The target is a T9SS type A sorting domain-containing protein from an Ignavibacteria bacterium.

Target sequence: MYQNYPNPFNPSTTIKFQISEFRNVSLKIYDVLGKEISTLVNEKLQPGTYQVTFDGSGFPSGVYFCRLTAGNFSSVRKMVLLK

Starting nanobody, numbered sequentially along the chain: QVQLQESGGGLVQSGGSLRLSCAASRNIPPPDSMGWYRQAPGNQRELVASIRQSPVYLYVDSVKGRFTISRDIAENTVYLQMNSLNPEDTAVYYCKGELEGPGGIYDYWGKGTQVTVSS

Here is the predicted structure of the unmutated complex.
Amino acid sequence: MYQNYPNPFNPSTTIKFQISEFRNVSLKIYDVLGKEISTLVNEKLQPGTYQVTFDGSGFPSGVYFCRLTAGNFSSVRKMVLLK
Amino acid sequence: QVQLQESGGGLVQSGGSLRLSCAASRNIPPPDSMGWYRQAPGNQRELVASIRQSPVYLYVDSVKGRFTISRDIAENTVYLQMNSLNPEDTAVYYCKGELEGPGGIYDYWGKGTQVTVSS
Repeated sequence: MYQNYPNPFNPSTTIKFQISEFRNVSLKIYDVLGKEISTLVNEKLQPGTYQVTFDGSGFPSGVYFCRLTAGNFSSVRKMVLLK
Repeated sequence: QVQLQESGGGLVQSGGSLRLSCAASRNIPPPDSMGWYRQAPGNQRELVASIRQSPVYLYVDSVKGRFTISRDIAENTVYLQMNSLNPEDTAVYYCKGELEGPGGIYDYWGKGTQVTVSS
């Protein structure tokens, strides 16, 4: 999973990721307390490269985490929303 | 029973545009996710684009910048604006909706609409 761009972002950012095997894929956003605030991806995906947008309009400025899960693989990136 | 109906497919020249529509039955709750998949002859069905209720857009990279998914919540309809089409985009395009229910996530599929891009 690539770092989101732009970062910091206001109010939208794009997350790019690559899938190597046909798998169920989830990508979820969490706040600093570990509360899940959004699900961006919950799909069975073919191998390839994908882009997804997160819109932070409804959330306060701060630090957020995006977590990609694909089978046994997991990756996390920190994102900064500056309104 | 959930019904998804695609429209807007057809034959178009390379570089052209098409707009696909997929209407879901009004007597169902809006799906958590709606999206477009495509299947060319001899290939597996692949995701093209999907949209979730918090305007979250997922695209396969090969269509990013050329295709735009949008949703009309009031009409329970999803659209795919396809620009700069090339022959590699030729496929049957299927609409998909996902509903979360007591037994888990249920997938609903349309019958598909043919898109043919000639060189």

All structures and outcomes here are computed predictions, with nothing measured in a lab.

Does the binder lose predicted affinity when Arg52 changes to Thr? This CDR2 arginine rests against target Thr39 and Asn42 and hydrogen-bonds to the Asn42 backbone. No, predicted affinity is preserved, and the starting design remains the incumbent. Threonine makes no lasting contact, so the arginine seems dispensable in this design.

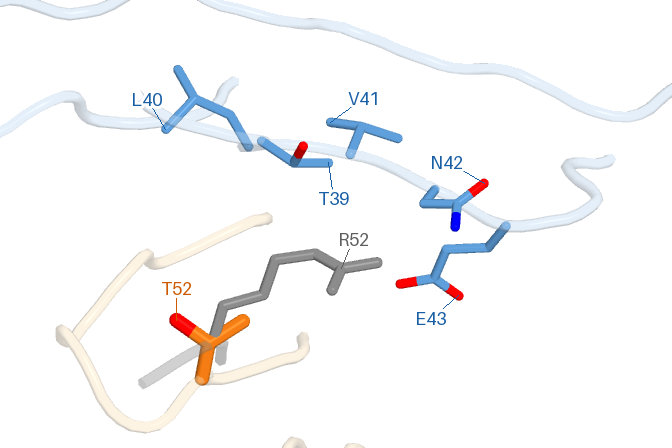
Arg52 to Thr, with the old side chain gray, the new one orange and target residues Thr39 through Glu43 blue. The close-ups each come from a single predicted structure, whose polar contacts are dashed; the description keeps to bonds found in a majority of the models.

Would a mutant with Glu98 to Lys be expected to bind better or worse than the incumbent? This CDR3 glutamate sits near the equally negative target Glu43. Far better; predicted binding improves, and this becomes the incumbent. Lysine forms a salt bridge with Glu43 and a hydrogen bond to the target's Asn42 backbone. Turning repulsion into attraction probably explains the gain, even though binder Ser50 loses its bond to Glu43.

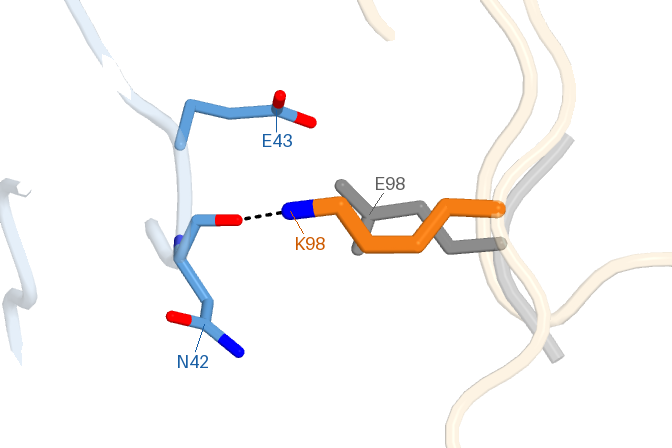
Glu98 to Lys, beside target Asn42 and Glu43.

Is modelled binding enhanced by Lys98 to Tyr, which replaces that partner of target Asn42 and Glu43? No, it is diminished, and lysine stays. Tyrosine only grazes Asn42 and cannot form a salt bridge, suggesting that positive charge helps beyond simply removing the glutamate.

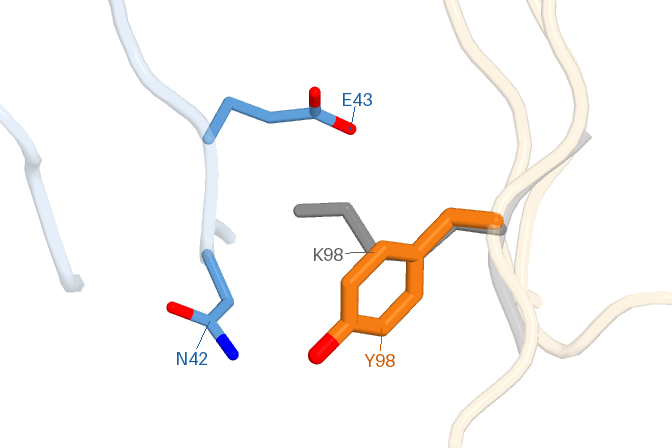
Lys98 to Tyr, beside target Asn42 and Glu43.

How would the binder fare with both Arg52 to Pro and Leu58 to Met in CDR2? Arg52 now touches target Leu40 and bonds to the Thr39 backbone, while Leu58 nestles among target Phe17, Val41, Tyr50 and Val52. Likely far worse than the incumbent. The complex cannot be modelled reliably, so contacts offer no explanation, and neither replacement can be blamed alone.

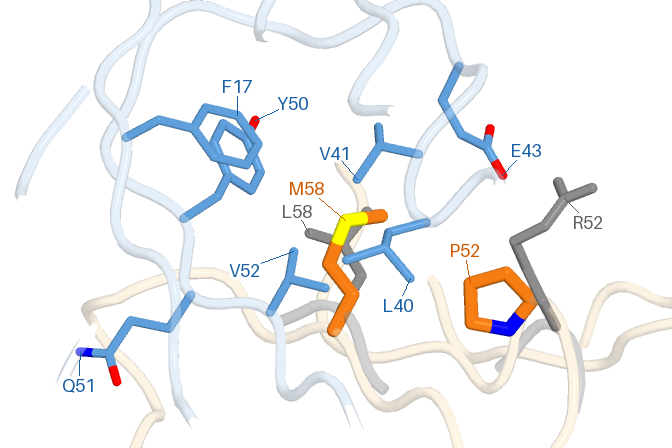
Arg52 to Pro and Leu58 to Met, with target residues including Phe17, Leu40, Val41 and Tyr50.

Does Arg52 to Leu alone, at the contact with target Thr39 and Leu40, cost predicted affinity? Yes, a great deal, and arginine stays. No dependable binding arrangement emerges. Leucine cannot make the side-chain hydrogen bond, but threonine was tolerated without one in the starting design, so the cause is uncertain.

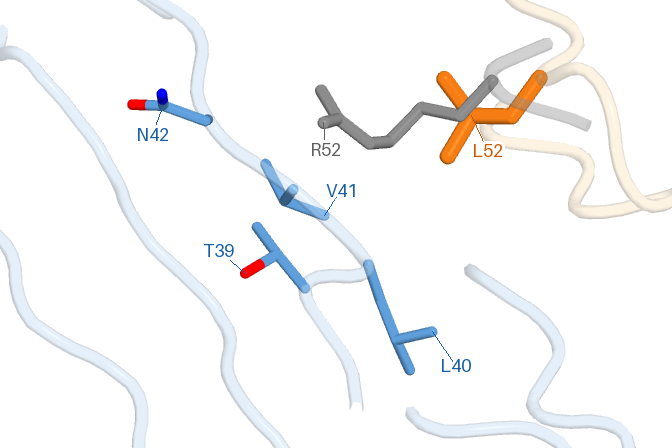
Arg52 to Leu, with target Thr39 through Asn42.

If you ordered the Ser33 to Arg mutant, should you expect better or worse binding? This CDR1 serine only brushes target Glu43. Worse; predicted binding drops. Arginine forms a salt bridge with Glu43 and both touches and hydrogen-bonds to target Asn42, but binder Lys96 and Lys98 lose their bridges to Glu43. The newcomer appears to compete for a charge that is already well served.

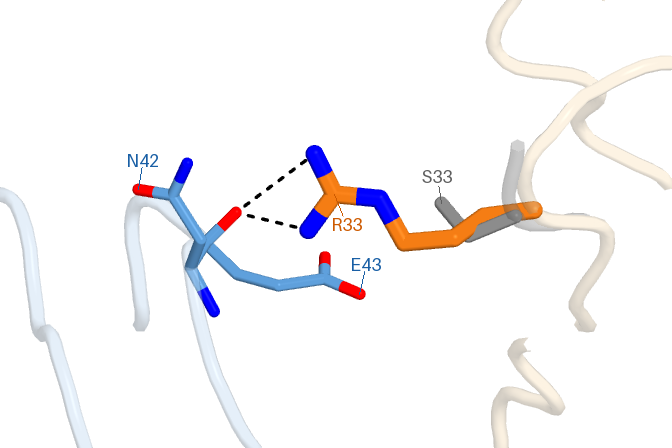
Ser33 to Arg, beside target Asn42 and Glu43.

Does Pro55 to Ile enhance predicted binding? This CDR2 proline lies against target Asp55, and its backbone bonds to target Thr53. No, it is essentially unaltered, and the incumbent stands. Isoleucine has no persistent contact, and binder Tyr57 loses a bond to Thr53, so these interactions seem to contribute little.

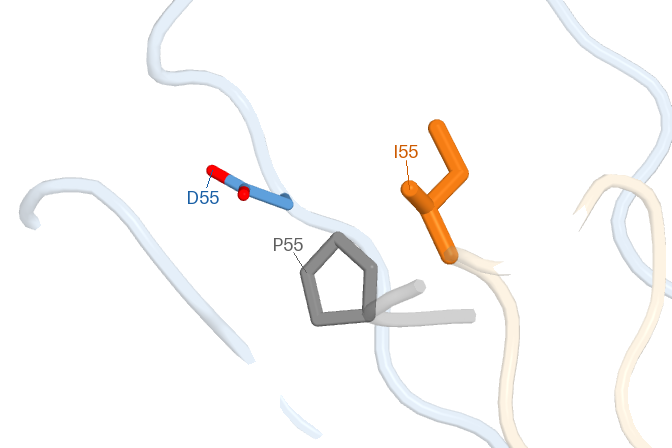
Pro55 to Ile, with target Asp55.

Were the binder to carry Leu58 to Val, shortening the side chain that meets target Phe17, Val41, Tyr50 and Val52, how would it fare? Likely far worse than the incumbent. Valine reaches the two target valines but neither aromatic ring, probably leaving this hydrophobic patch underfilled.

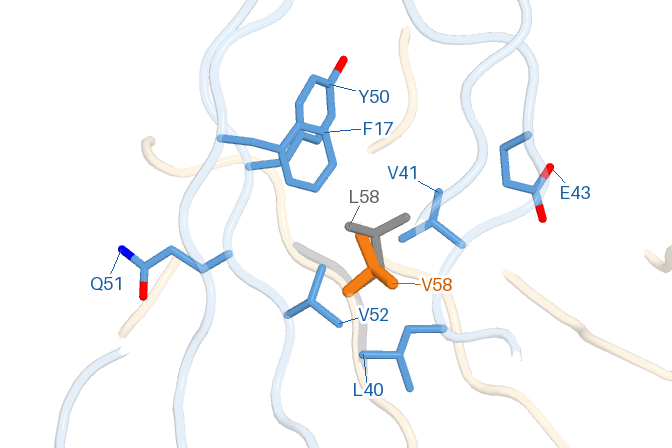
Leu58 to Val, with target residues including Phe17, Val41, Tyr50 and Val52.

Is predicted affinity lost with Pro55 to Thr plus Tyr59 to Asp? The proline contacts target Thr53 and Asp55, and Tyr59, also in CDR2, pairs backbone to backbone with target Gln51. Yes, the loss is large. Asp59 keeps that pairing, but Thr55 makes only glancing contact, and binder Tyr57 and Asp61 lose bonds to target Thr53 and Gln51, respectively. Since position 55 tolerated isoleucine, suspicion falls on the aspartate, though this mutant cannot separate the two.

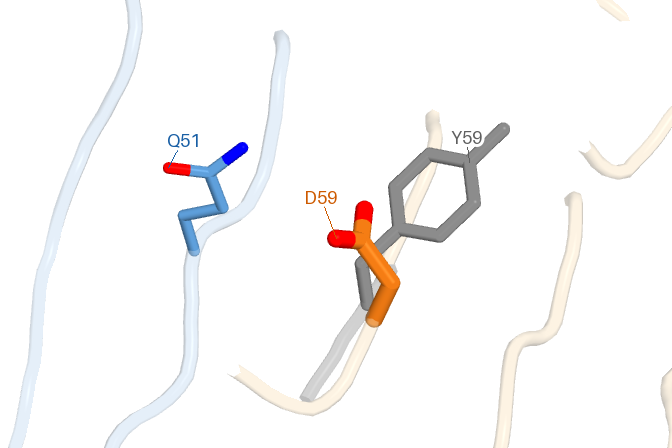
Tyr59 to Asp, beside target Gln51.

Should Arg52 to Glu with Pro55 to Ser bind better or worse? The arginine meets target Thr39 and Leu40, and the proline target Thr53 and Asp55. Far worse; predicted binding drops, and the binder cannot be placed with confidence. An added negative charge may suit the region around target Glu43 poorly, but there are no reliable contacts to support this, and neither replacement is isolated.

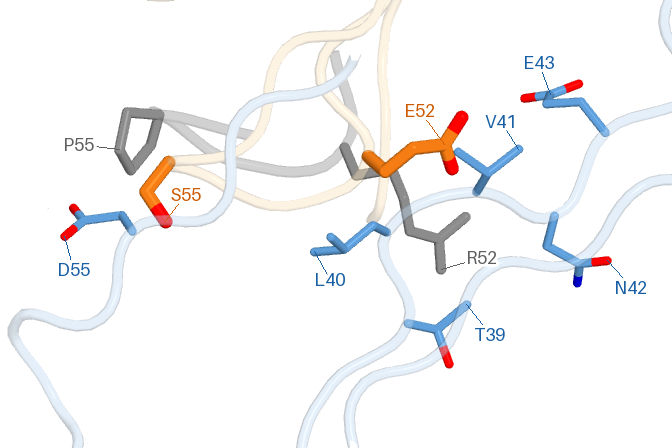
Arg52 to Glu and Pro55 to Ser, with target Thr39 through Glu43 and Asp55.

Is computed binding enhanced by Tyr57 to Phe? This CDR2 tyrosine holds target Thr53 through backbone hydrogen bonds. Yes, it is enhanced, and the mutant becomes the incumbent. Phenylalanine keeps those bonds and also settles against Thr53, while binder Lys64 gains a hydrogen bond to target Gln51. Dropping the hydroxyl may let the ring sit more snugly on the target strand.

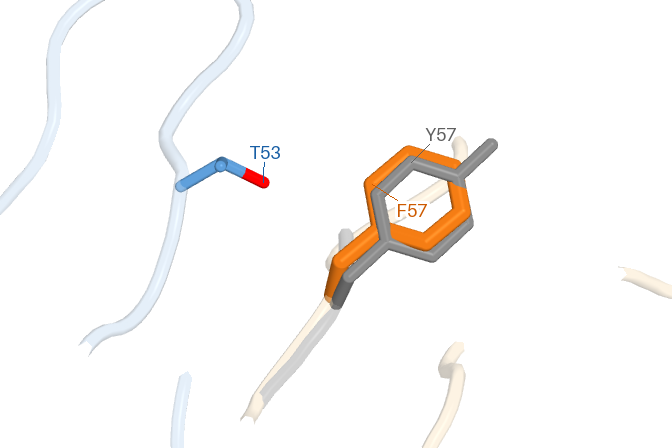
Tyr57 to Phe, beside target Thr53.

How would Ser33 to Thr fare, adding a methyl group where the binder skims target Glu43? Likely on par with the incumbent, so serine stays. Threonine touches Glu43 just as lightly, and is presumably too small to disturb the binder's lysines as arginine did.

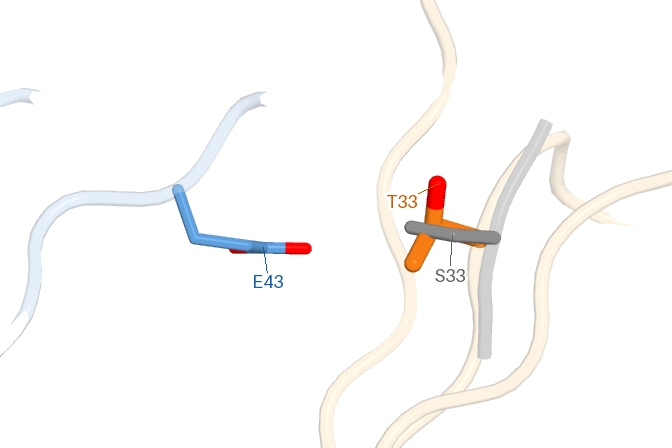
Ser33 to Thr, beside target Glu43.

With Phe57 in place, does Arg52 to Leu lower predicted affinity? The arginine still bonds to the target's Thr39 backbone and leans on Leu40. Yes, it again falls sharply. Leucine hardly reaches Leu40, and binder Phe57 loses its close fit and a hydrogen bond with target Thr53. Arginine may help position CDR2 in the Lys98 designs, a role apparently unnecessary at the start.

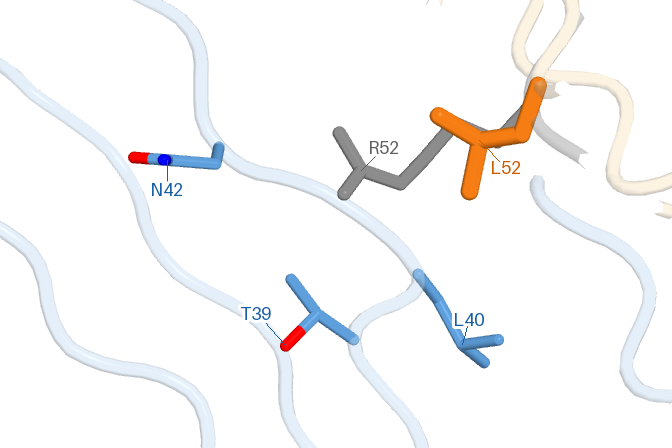
Arg52 to Leu, with target Thr39, Leu40 and Asn42.

Suppose you are weighing Pro30 to Arg together with Val56 to Thr: is that better or worse? Pro30 in CDR1 has no stable target contact, and Val56 in CDR2 rests on target Leu40. Better; predicted binding improves, and both replacements enter the incumbent. Arg30 makes no stable contact either, and Thr56 still rests on Leu40. Binder Ser33 and Leu47 gain contacts with target Glu43, while the Phe57 packing and Lys64 hydrogen bond disappear. These shifts do not clearly explain the gain or show which replacement earns it.

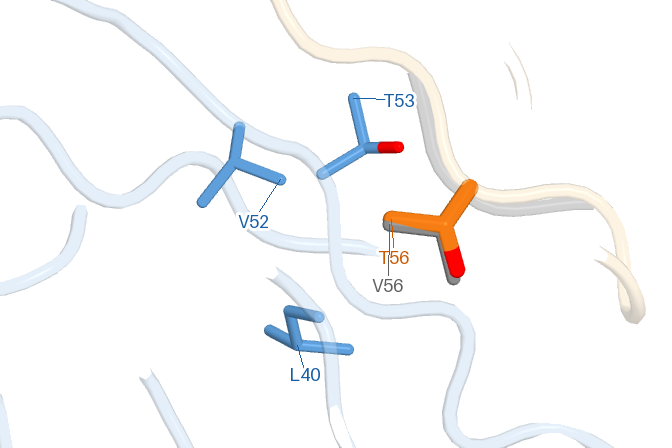
Val56 to Thr, with target Leu40, Val52 and Thr53.

Does Leu58 to Ile enhance modelled binding, offering the same size in another shape to target Phe17, Val41, Tyr50 and Val52? No, it is greatly diminished, and leucine stays. Isoleucine loses Phe17 while retaining the others. Like valine, it branches close to the backbone, so leucine's shape and reach toward Phe17 probably matter more than hydrophobicity alone.

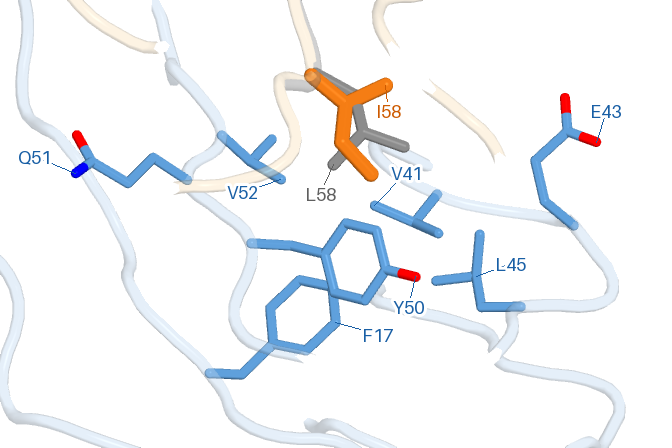
Leu58 to Ile, with target residues including Phe17, Val41, Tyr50 and Val52.

Were the binder to carry Gln53 to Asn in CDR2 and Glu100 to Gly in CDR3, how would it fare? Neither original residue consistently touches the target. Likely on par with the incumbent, which is kept. Binder Phe57 regains its fit against target Thr53, but neither new residue engages the target, which probably explains the indifference.

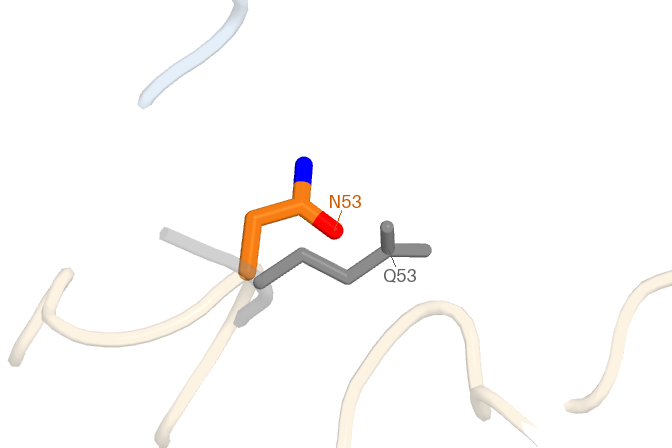
Gln53 to Asn, with no target residue near enough to draw.

The best design carries Pro30 to Arg, Val56 to Thr, Tyr57 to Phe and Glu98 to Lys. Its interface is confidently modelled, and it is predicted to bind far better than the starting nanobody.

Final sequence: QVQLQESGGGLVQSGGSLRLSCAASRNIPRPDSMGWYRQAPGNQRELVASIRQSPTFLYVDSVKGRFTISRDIAENTVYLQMNSLNPEDTAVYYCKGKLEGPGGIYDYWGKGTQVTVSS

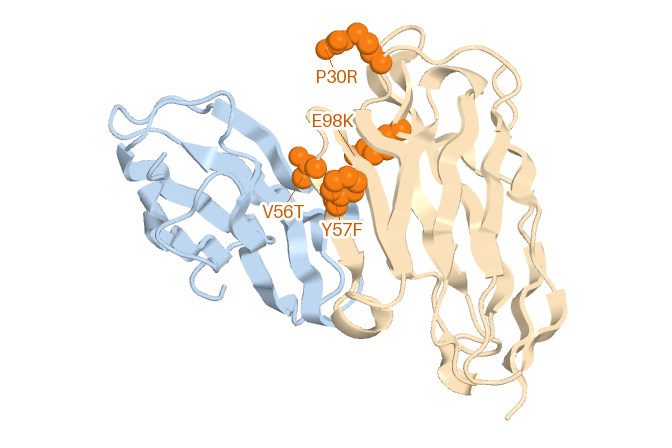
The final complex, with the target pale blue, the binder pale orange and the changed side chains as orange spheres.

The predictions favor a binder that pairs its backbone at positions 57, 59 and 61 with target Thr53, Gln51 and Thr49, and sets a leucine at 58 among target Phe17, Val41, Tyr50 and Val52. They prefer phenylalanine to tyrosine at 57. Near target Asn42 and Glu43 they favor lysine at 98: in the final model it bonds to the Asn42 backbone, while binder Lys96 supplies the salt bridge to Glu43. Binder Arg30 and Thr56 are supported only as a pair.

The predictions also favor keeping binder position 33 small and retaining Arg52 once Lys98 is present, with less direct support for keeping Tyr59. Positions 53, 55 and 100 appear to allow some freedom. The choices to avoid are a negative charge at 98, a competing arginine at 33, leucine at 52, and valine or isoleucine at 58.